# Tuning a nanobody against a ParB-related ThiF-related cassette protein E

The starting design was a 112-residue nanobody, modelled with its CDR2 and adjoining framework lying against a largely helical patch of the target. That target was a ParB-related ThiF-related cassette protein E domain-containing protein from Bacteroidales, or possibly one domain of it.

Target sequence: MNLFTTLSDVLGNGCTATITIAQKDGIMTVGVLPGNDLVKDAAKNSIVPLNISGTPEELDEGFVAAIAEPIKKTTGLLVDMAAYERAAEEAKAKSKMEEERKAAEKTRKEQYNGYVALAEANLKEQKYRDALKCVESARKVATDAEWPVLDTLERKINETSGSGALFGPADDKSDGKNVTLTQAKGKKKAAPVNEDAEDNEDNDGEE

Starting nanobody: EVQLVESGGGLVQAGGSLRLSCVASGIGFRIKTMAWYRQPPGNERDWVATIAGRLTSYADSVKGRFTVSRDNAKNTLYLQMNSLEPEDTATYYCWDRDREIWGQGTLVTVSS

A model of the two together, with the target as the first chain:
Amino acid sequence: MNLFTTLSDVLGNGCTATITIAQKDGIMTVGVLPGNDLVKDAAKNSIVPLNISGTPEELDEGFVAAIAEPIKKTTGLLVDMAAYERAAEEAKAKSKMEEERKAAEKTRKEQYNGYVALAEANLKEQKYRDALKCVESARKVATDAEWPVLDTLERKINETSGSGALFGPADDKSDGKNVTLTQAKGKKKAAPVNEDAEDNEDNDGEE
Amino acid sequence: EVQLVESGGGLVQAGGSLRLSCVASGIGFRIKTMAWYRQPPGNERDWVATIAGRLTSYADSVKGRFTVSRDNAKNTLYLQMNSLEPEDTATYYCWDRDREIWGQGTLVTVSS
Repeated sequence: MNLFTTLSDVLGNGCTATITIAQKDGIMTVGVLPGNDLVKDAAKNSIVPLNISGTPEELDEGFVAAIAEPIKKTTGLLVDMAAYERAAEEAKAKSKMEEERKAAEKTRKEQYNGYVALAEANLKEQKYRDALKCVESARKVATDAEWPVLDTLERKINETSGSGALFGPADDKSDGKNVTLTQAKGKKKAAPVNEDAEDNEDNDGEE
Repeated sequence: EVQLVESGGGLVQAGGSLRLSCVASGIGFRIKTMAWYRQPPGNERDWVATIAGRLTSYADSVKGRFTVSRDNAKNTLYLQMNSLEPEDTATYYCWDRDREIWGQGTLVTVSS
């Protein structure tokens, strides 16, 4: 009966075995400690070595058969622990991803609503360029379903600004001051985003 | 042809004792490695004890209560079961490693 063939049959995939041999007064004590690299160290500490003692001749005759079923049971537990830990980590990752997705959607929606509100406020104050900048900022965070609403708002601004002139707004009161969201929960800096948005107002071509 | 026949099962009260026997017929040489397994009702077969040469090993659930032994002159494997508990209720099978054969089983019922 071969030690390594038996160990291969009982260890299972991903498992290890540590064998310790001590001898005193003609008696050998052999310890076998199964392990699995995928099982966390805390769980591993609950696994106790299997110890078998005998003369060298007794161990040659019976050691391999005597360890087979005890080790098979222990490695089965290790495989189950590894599978459980993998499933738990996957479930935790999915839950964390869902929480992050919800938080990002809340922040996105708050930014969208904020820019739409600024666009409407600027329109009411006859700040047409500033209102269009706010619509552009809203587009950067808008979903596909929100784009038609922004198209309608942009058309309204353009129609209002051009009602008395053939070219450009004659009475545009824009001053560039109401085009960024101030203090919003969960935001760190809104001002740098506004600096990137100014190039869009002067470009009538597509780059 | 070799056959294994278990006997000694029956009804016993919790805390009681029972000795199972497994007789090997048709064997022309010594049995080296044999084991006891049990199958509780509605469950899979579980390992109980192994005898391999002079070495023995036991499942944790039976250590200190069960003792495996053999009588080579009778080609008989024994399982002495002490301090029996209701969870020891099962059909008990003997198994020979070299021939990979099973006995027919003997039912042990432990009542509370």

Numbering runs sequentially along each chain, not by an antibody scheme, and all mutations were in the binder. In CDR2, Leu55 sat among the target's Ile52, Leu59, Gly62 and Phe63. Binder Ala52 lay against target Gly62, Arg54 against Glu58, and Ser57 against Ala66, to whose backbone it made a hydrogen bond. From the framework, Tyr37 hydrogen-bonded to the target's Glu69, and Trp47 covered Glu69 and Pro70. Arg97 in CDR3 reached the target's Met1.

Every structure and every change in binding described here came from computation, with nothing measured at the bench. Each round was compared with the incumbent, the best design up to that point.

## Round 1: S57G

S57G was predicted to be very harmful. Ser57 had rested on the target's Ala66 and hydrogen-bonded to its backbone, whereas the glycine variant could not be placed reliably. Glycine removes the hydroxyl and loosens the chain, so CDR2 probably lost an anchor. The starting design remained the incumbent.

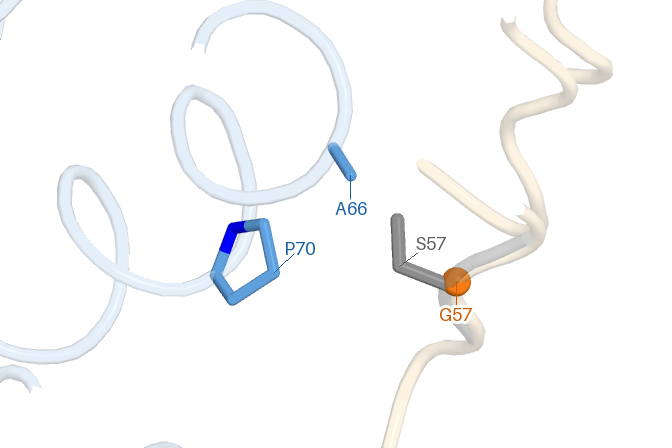
S57G laid onto the earlier pose near target Ala66 and Pro70, with the old side chain in gray, the new residue in orange and the target's residues in blue. These views use one predicted model apiece and draw its polar contacts as dashes; only those that persist from model to model count as bonds in the text.

## Round 2: T33A/R54H/L55V/S57L

T33A/R54H/L55V/S57L made the nanobody far less likely to bind, by the model, and was dropped. Thr33 had only grazed the target's Ala65, but the other three residues made most of the CDR2 contacts. Valine has less reach than leucine at 55, and leucine at 57 has no hydroxyl. With no dependable pose, the blame could not be apportioned.

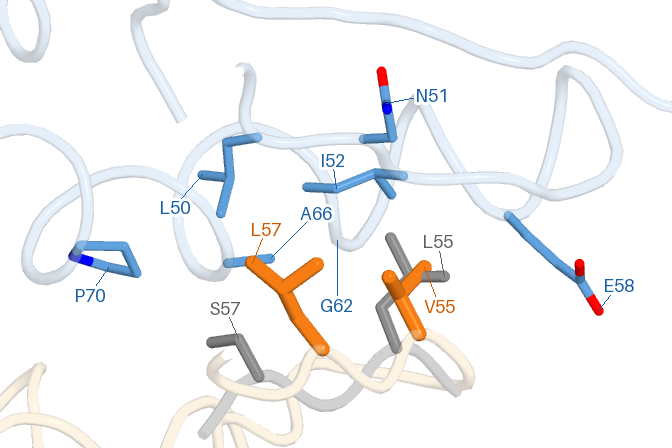
L55V and S57L, with target residues including Ile52, Gly62, Ala66 and Pro70.

## Round 3: G53L/R54G/L55N

The prediction for G53L/R54G/L55N was also strongly harmful, and the set was discarded. It added bulk where Gly53 had skimmed the target's Glu61, removed the arginine beside Glu58, and put a polar amide in place of the leucine at the nonpolar patch. Any of these might explain why no clear binding mode emerged.

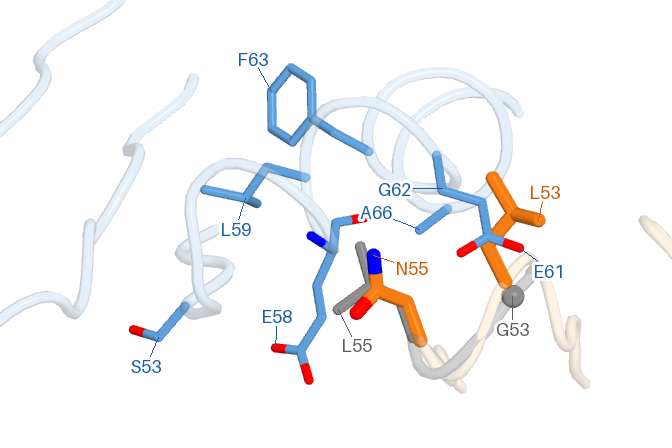
L55N and G53L laid onto the earlier pose, near target Glu58, Leu59, Glu61 and Phe63.

## Round 4: R97M

R97M was predicted to be helpful and became the incumbent. Arg97 had leaned on the target's Met1, while Met97 settled against Ala65 on the helix. Methionine is flexible like arginine but uncharged, which probably suited it better to alanine's methyl group. In this design, the binder's Arg54 also formed a salt bridge with target Glu58.

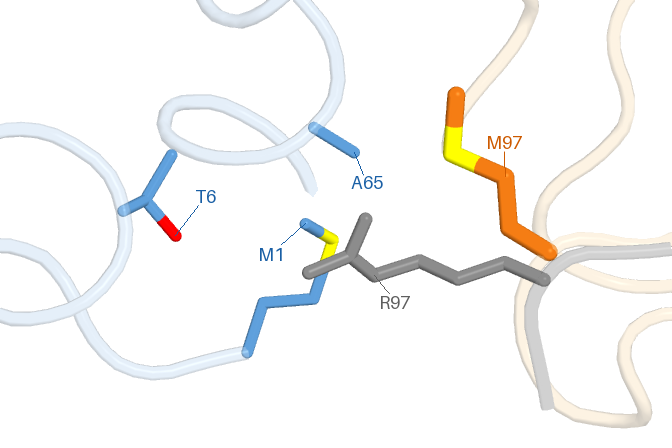
R97M with target Met1, Thr6 and Ala65.

## Round 5: T50A/G53N/R54L/T56S

By the model, T50A/G53N/R54L/T56S was much less likely to bind, so the incumbent stood. Thr50 had brushed the target's Ala65 and Ala66, Gly53 had brushed Glu61, and Thr56 had no lasting contact. The clearest chemical loss was the salt bridge from Arg54 to target Glu58, which leucine cannot make. That was only a suspicion, given several mutations and no trustworthy pose.

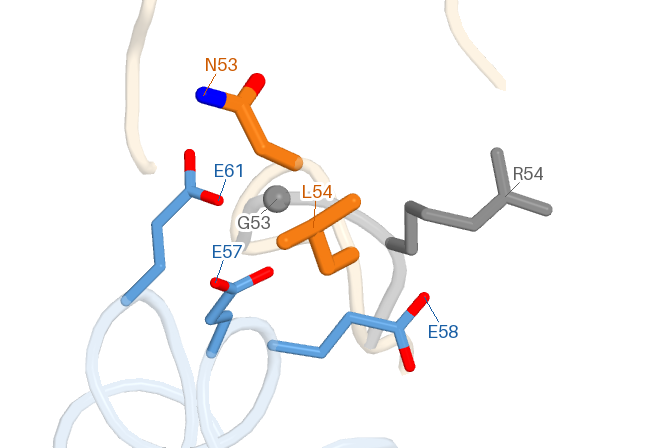
R54L and G53N laid onto the earlier pose, near target Glu57, Glu58 and Glu61.

## Round 6: F29I/T33P/T56I/S57T

F29I/T33P/T56I/S57T came out as harmless in the prediction, with no clear gain. Pro33 sat more fully on the target's Ala65 than threonine had. Thr57 kept the hydrogen bond to the Ala66 backbone and, with its extra methyl, also reached target Ile52 and Pro70. The binder's Ile31 came to rest on target Glu61, while positions 29 and 56 stayed off the interface. The contacts did not explain the lack of benefit, and the incumbent was kept.

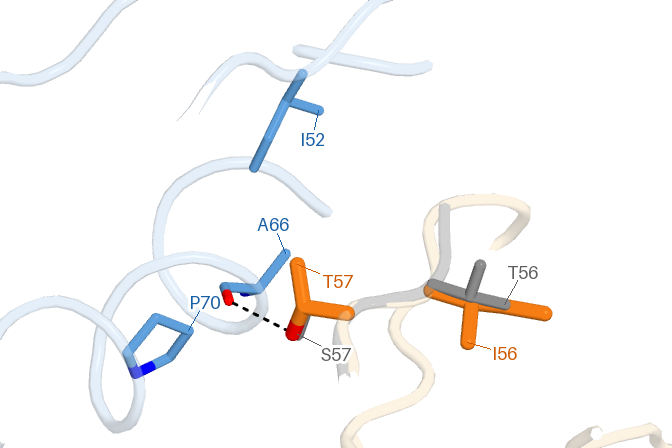
S57T and T56I with target Ile52, Ala66 and Pro70.

## Round 7: L55H

L55H alone was predicted to do severe harm and was rejected. Leu55 had nestled among the target's Ile52, Leu59, Gly62 and Phe63, and with histidine the model found no convincing arrangement. A flat, polar ring was presumably a poor match for a hollow that suited a branched hydrocarbon.

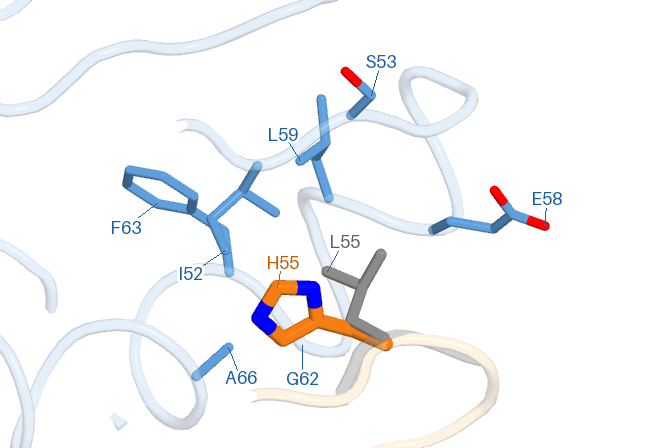
L55H laid onto the earlier pose, among target Ile52, Leu59, Gly62 and Phe63.

## Round 8: I31R/T33P/S57T

With I31R/T33P/S57T the nanobody was more likely to bind, by the model, and this became the incumbent. Ile31 had made no persistent contact, but Arg31 lay along the target's Glu61 and formed a salt bridge with it. Pro33 and Thr57 repeated their round 6 contacts. That comparison pointed toward the new charge pair, although I31R was not tested alone and round 6 carried other mutations. In the new incumbent, Leu55 also touched target Ala66, and Met97 touched both Met1 and Ala65.

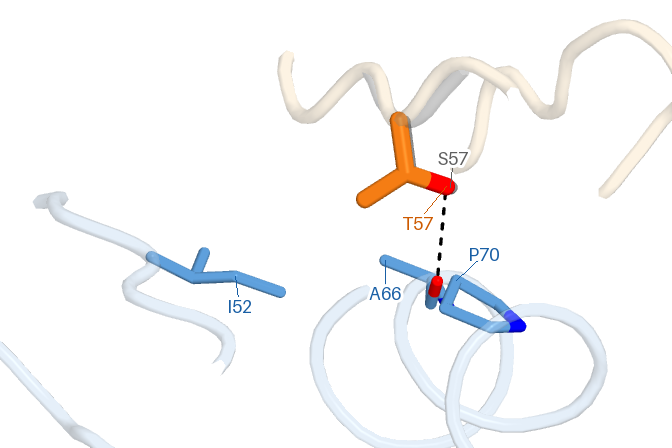
S57T with target Ile52, Ala66 and Pro70.

## Round 9: D98E

The model judged D98E harmless, leaving the incumbent in place. Asp98 in CDR3 had only just reached the target's Met1, and the longer glutamate lay against it. Extra contact with a chain terminus, which is often mobile, apparently counted for little by itself.

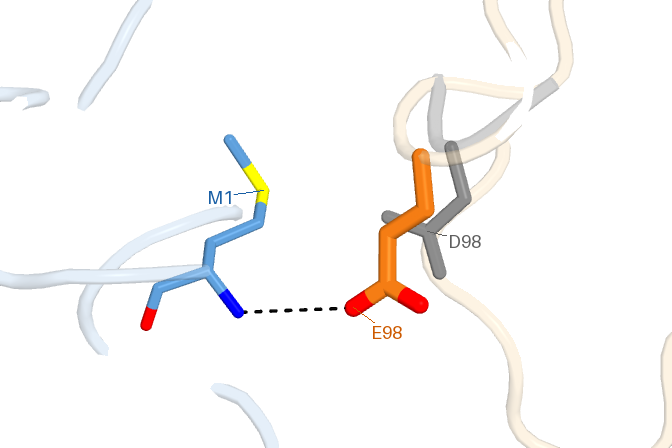
D98E beside target Met1.

## Round 10: R54A/L55T/M97F

R54A/L55T/M97F was set aside as very harmful in the prediction. Alanine could not keep the salt bridge to the target's Glu58, threonine was smaller and more polar than Leu55, and phenylalanine put a rigid ring where methionine had fitted against target Met1 and Ala65. The pose became uncertain, and no single cause could be picked out.

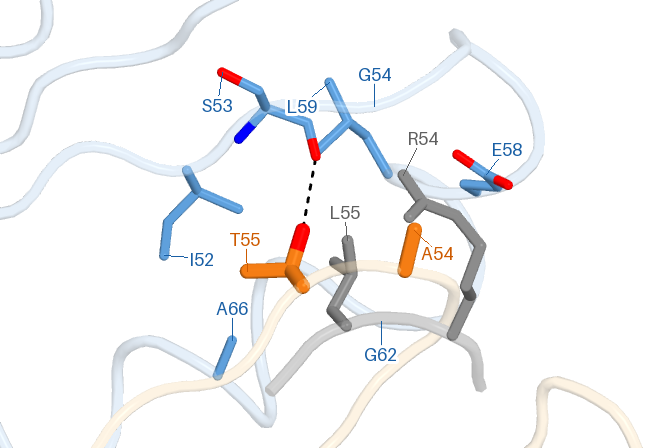
L55T and R54A, with target residues including Ile52, Glu58, Leu59 and Gly62.

## Round 11: R31K/L55V/T57Y/A59D

Binding was far less likely, by the model, after R31K/L55V/T57Y/A59D, and none of it was kept. Lysine preserved the charge facing the target's Glu61, and Ala59 had made only glancing contact with target Lys73. The likelier culprits were the shortened side chain at 55 and the large ring replacing Thr57 beside target Ala66, but there was no reliable pose to confirm this.

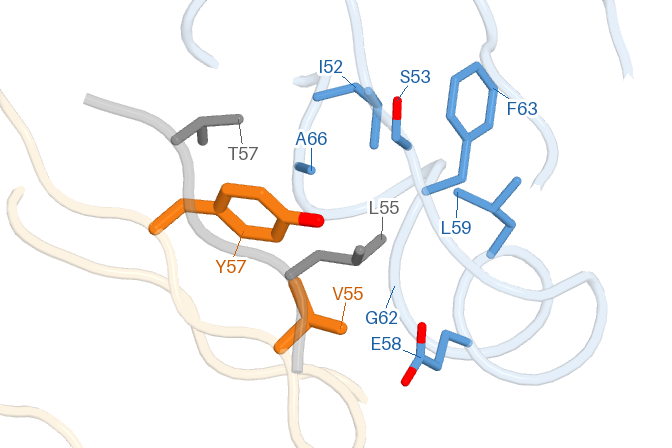
T57Y and L55V, with target residues including Ile52, Leu59, Phe63 and Ala66.

## Round 12: R31K/A52L/A59Q/D98M

R31K/A52L/A59Q/D98M was likewise predicted to be highly harmful, with no credible placement, and was dropped. Binder Ala52 had fitted against the target's Gly62, where the lack of a side chain allows a close approach, so leucine may have wedged the two apart. Positions 59 and 98 had been marginal contacts. Because R31K also appeared in round 11, a cost from altering the salt bridge to target Glu61 could not be excluded.

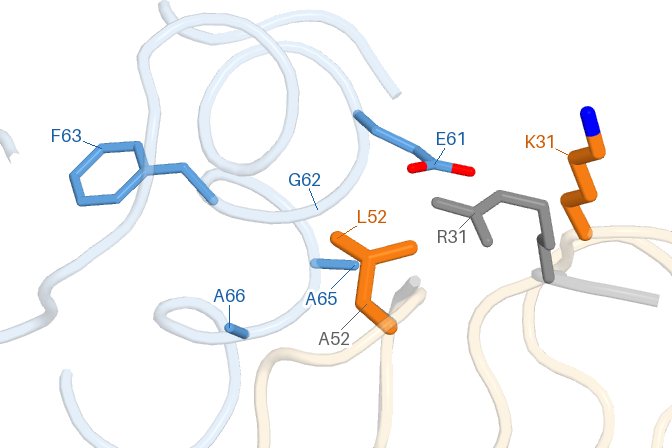
A52L and R31K laid onto the earlier pose, near target Glu61, Gly62 and Ala65.

## Round 13: R30K

R30K left the modelled likelihood of binding essentially unchanged and was not adopted. Neither arginine nor lysine at this CDR1 position held a contact with the target, and the swap conserved the charge.

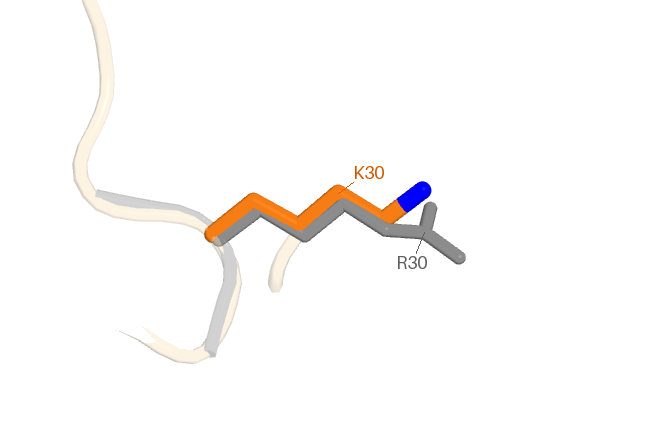
R30K, with no target residue close enough to draw.

## Round 14: R54K

On its own, R54K was predicted to be harmless. Lysine still lay against the target's Glu58, although the salt bridge made by arginine was not seen. A long, positive side chain near the glutamate seemed sufficient without that exact pairing. The incumbent kept its arginine.

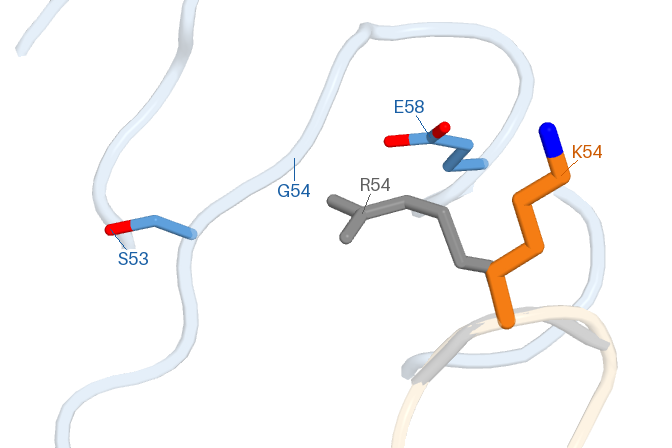
R54K with target Ser53, Gly54 and Glu58.

## Round 15: P33R/G53E/R54K/T57I

P33R/G53E/R54K/T57I was much less likely to bind, by the model, and was discarded without a well-defined pose. Since R54K had been tolerated alone, suspicion fell on the others. Arginine replaced a compact proline on the target's Ala65, glutamate brought a like charge near target Glu61, and isoleucine kept threonine's branching but lost the hydroxyl beside the Ala66 backbone.

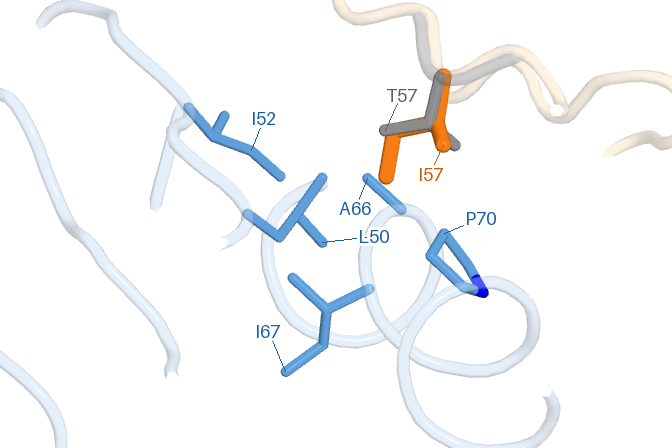
T57I laid onto the earlier pose, near target Ile52, Ala66 and Pro70.

## Round 16: F29I

The model rated F29I harmless but no better, so the incumbent stayed. As in round 6, neither phenylalanine nor isoleucine engaged the target from this CDR1 position.

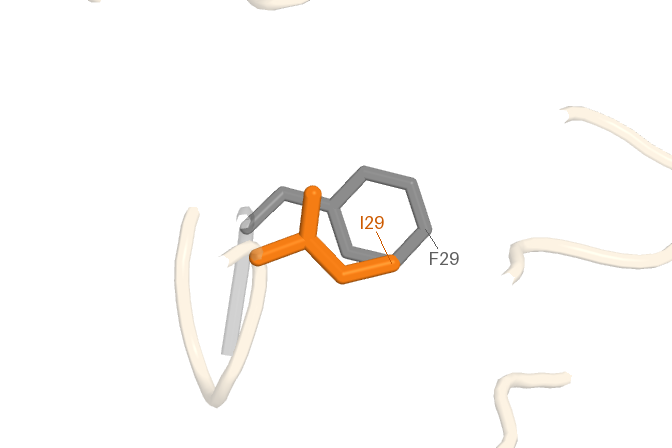
F29I, with no target residue near enough to show.

## Round 17: G28S/R54K/D98E/E100D

G28S/R54K/D98E/E100D was predicted to be helpful and took over as the incumbent. This time Lys54 did form the salt bridge with the target's Glu58. Glu98 rested on target Met1, and the binder's unmutated Trp95 gained a contact with target Glu69. Positions 28 and 100 stayed clear of the target. R54K and D98E had each been neutral alone, so the gain may have come from their combination or from subtle shifts in the loops, and no one mutation could be credited.

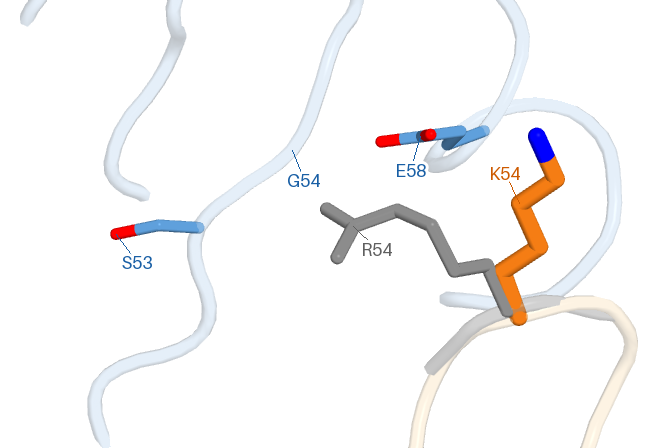
R54K beside target Glu58, with Ser53 and Gly54 nearby.

## Round 18: R31Y/G53S/T57E

R31Y/G53S/T57E made binding far less likely, by the model, and was not kept. Tyr31 gave up the salt bridge to the target's Glu61, although Ser53 gained a hydrogen bond to that residue. Glu57 of the binder still touched target Ala66 and Pro70, but lost the Ile52 contact and the backbone hydrogen bond. Elsewhere, the incumbent's salt bridge from framework Asp46 to target Lys73 disappeared, as did the contact of Trp95 with Glu69. The new hydrogen bond apparently could not offset these losses.

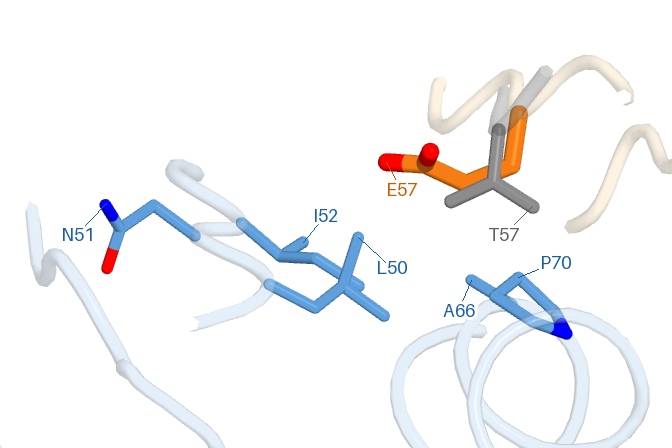
T57E, with target residues including Ile52, Ala66 and Pro70.

## The final design

The best design came from round 17 and carried G28S/I31R/T33P/R54K/S57T/R97M/D98E/E100D. By the model, it was far more likely to bind than the start, though confidence in its interface was only moderate.

Final nanobody: EVQLVESGGGLVQAGGSLRLSCVASGISFRRKPMAWYRQPPGNERDWVATIAGKLTTYADSVKGRFTVSRDNAKNTLYLQMNSLEPEDTATYYCWDMERDIWGQGTLVTVSS

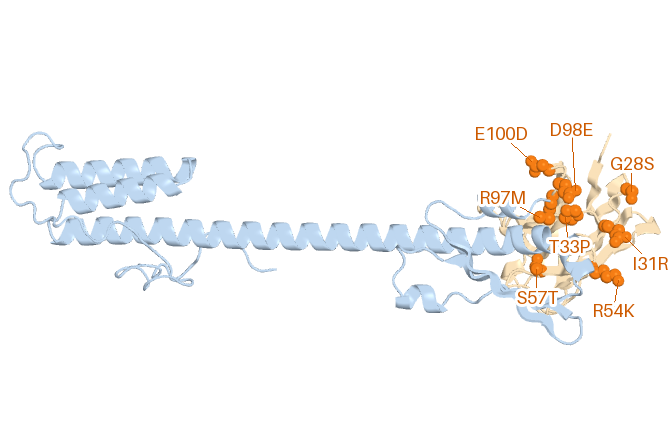
The whole final complex, with the target in pale blue, the binder in pale orange and the side chains that differ from the start as orange spheres.

## What this target wants from a binder

The predictions favored a snug nonpolar centre edged with complementary charges. At that centre, binder Leu55 met the target's Ile52, Leu59, Gly62, Phe63 and Ala66. Every variant that replaced it fared much worse, although only histidine was tested alone. Position 57 appeared to need a small hydroxyl side chain, serine or threonine, to hydrogen-bond to the target's Ala66 backbone. Compact Ala52 suited the close approach to target Gly62, while uncharged Pro33 and Met97 covered target Ala65.

Around the edge, the favored designs offered Arg31 to the target's Glu61, arginine or lysine at 54 to Glu58, and Asp46 to Lys73. Binder Tyr37, Trp47 and Trp95 supplied aromatic contacts around target Glu69 and Pro70, though none was varied. Positions 29 and 30 tolerated conservative changes.

The predictions argued against shrinking Leu55 or making it polar, and against glycine or larger side chains than threonine at 57. More tentatively, because those mutations came in groups, they also disfavored bulk at 52 or 53 and the loss of positive charge at 31 or 54.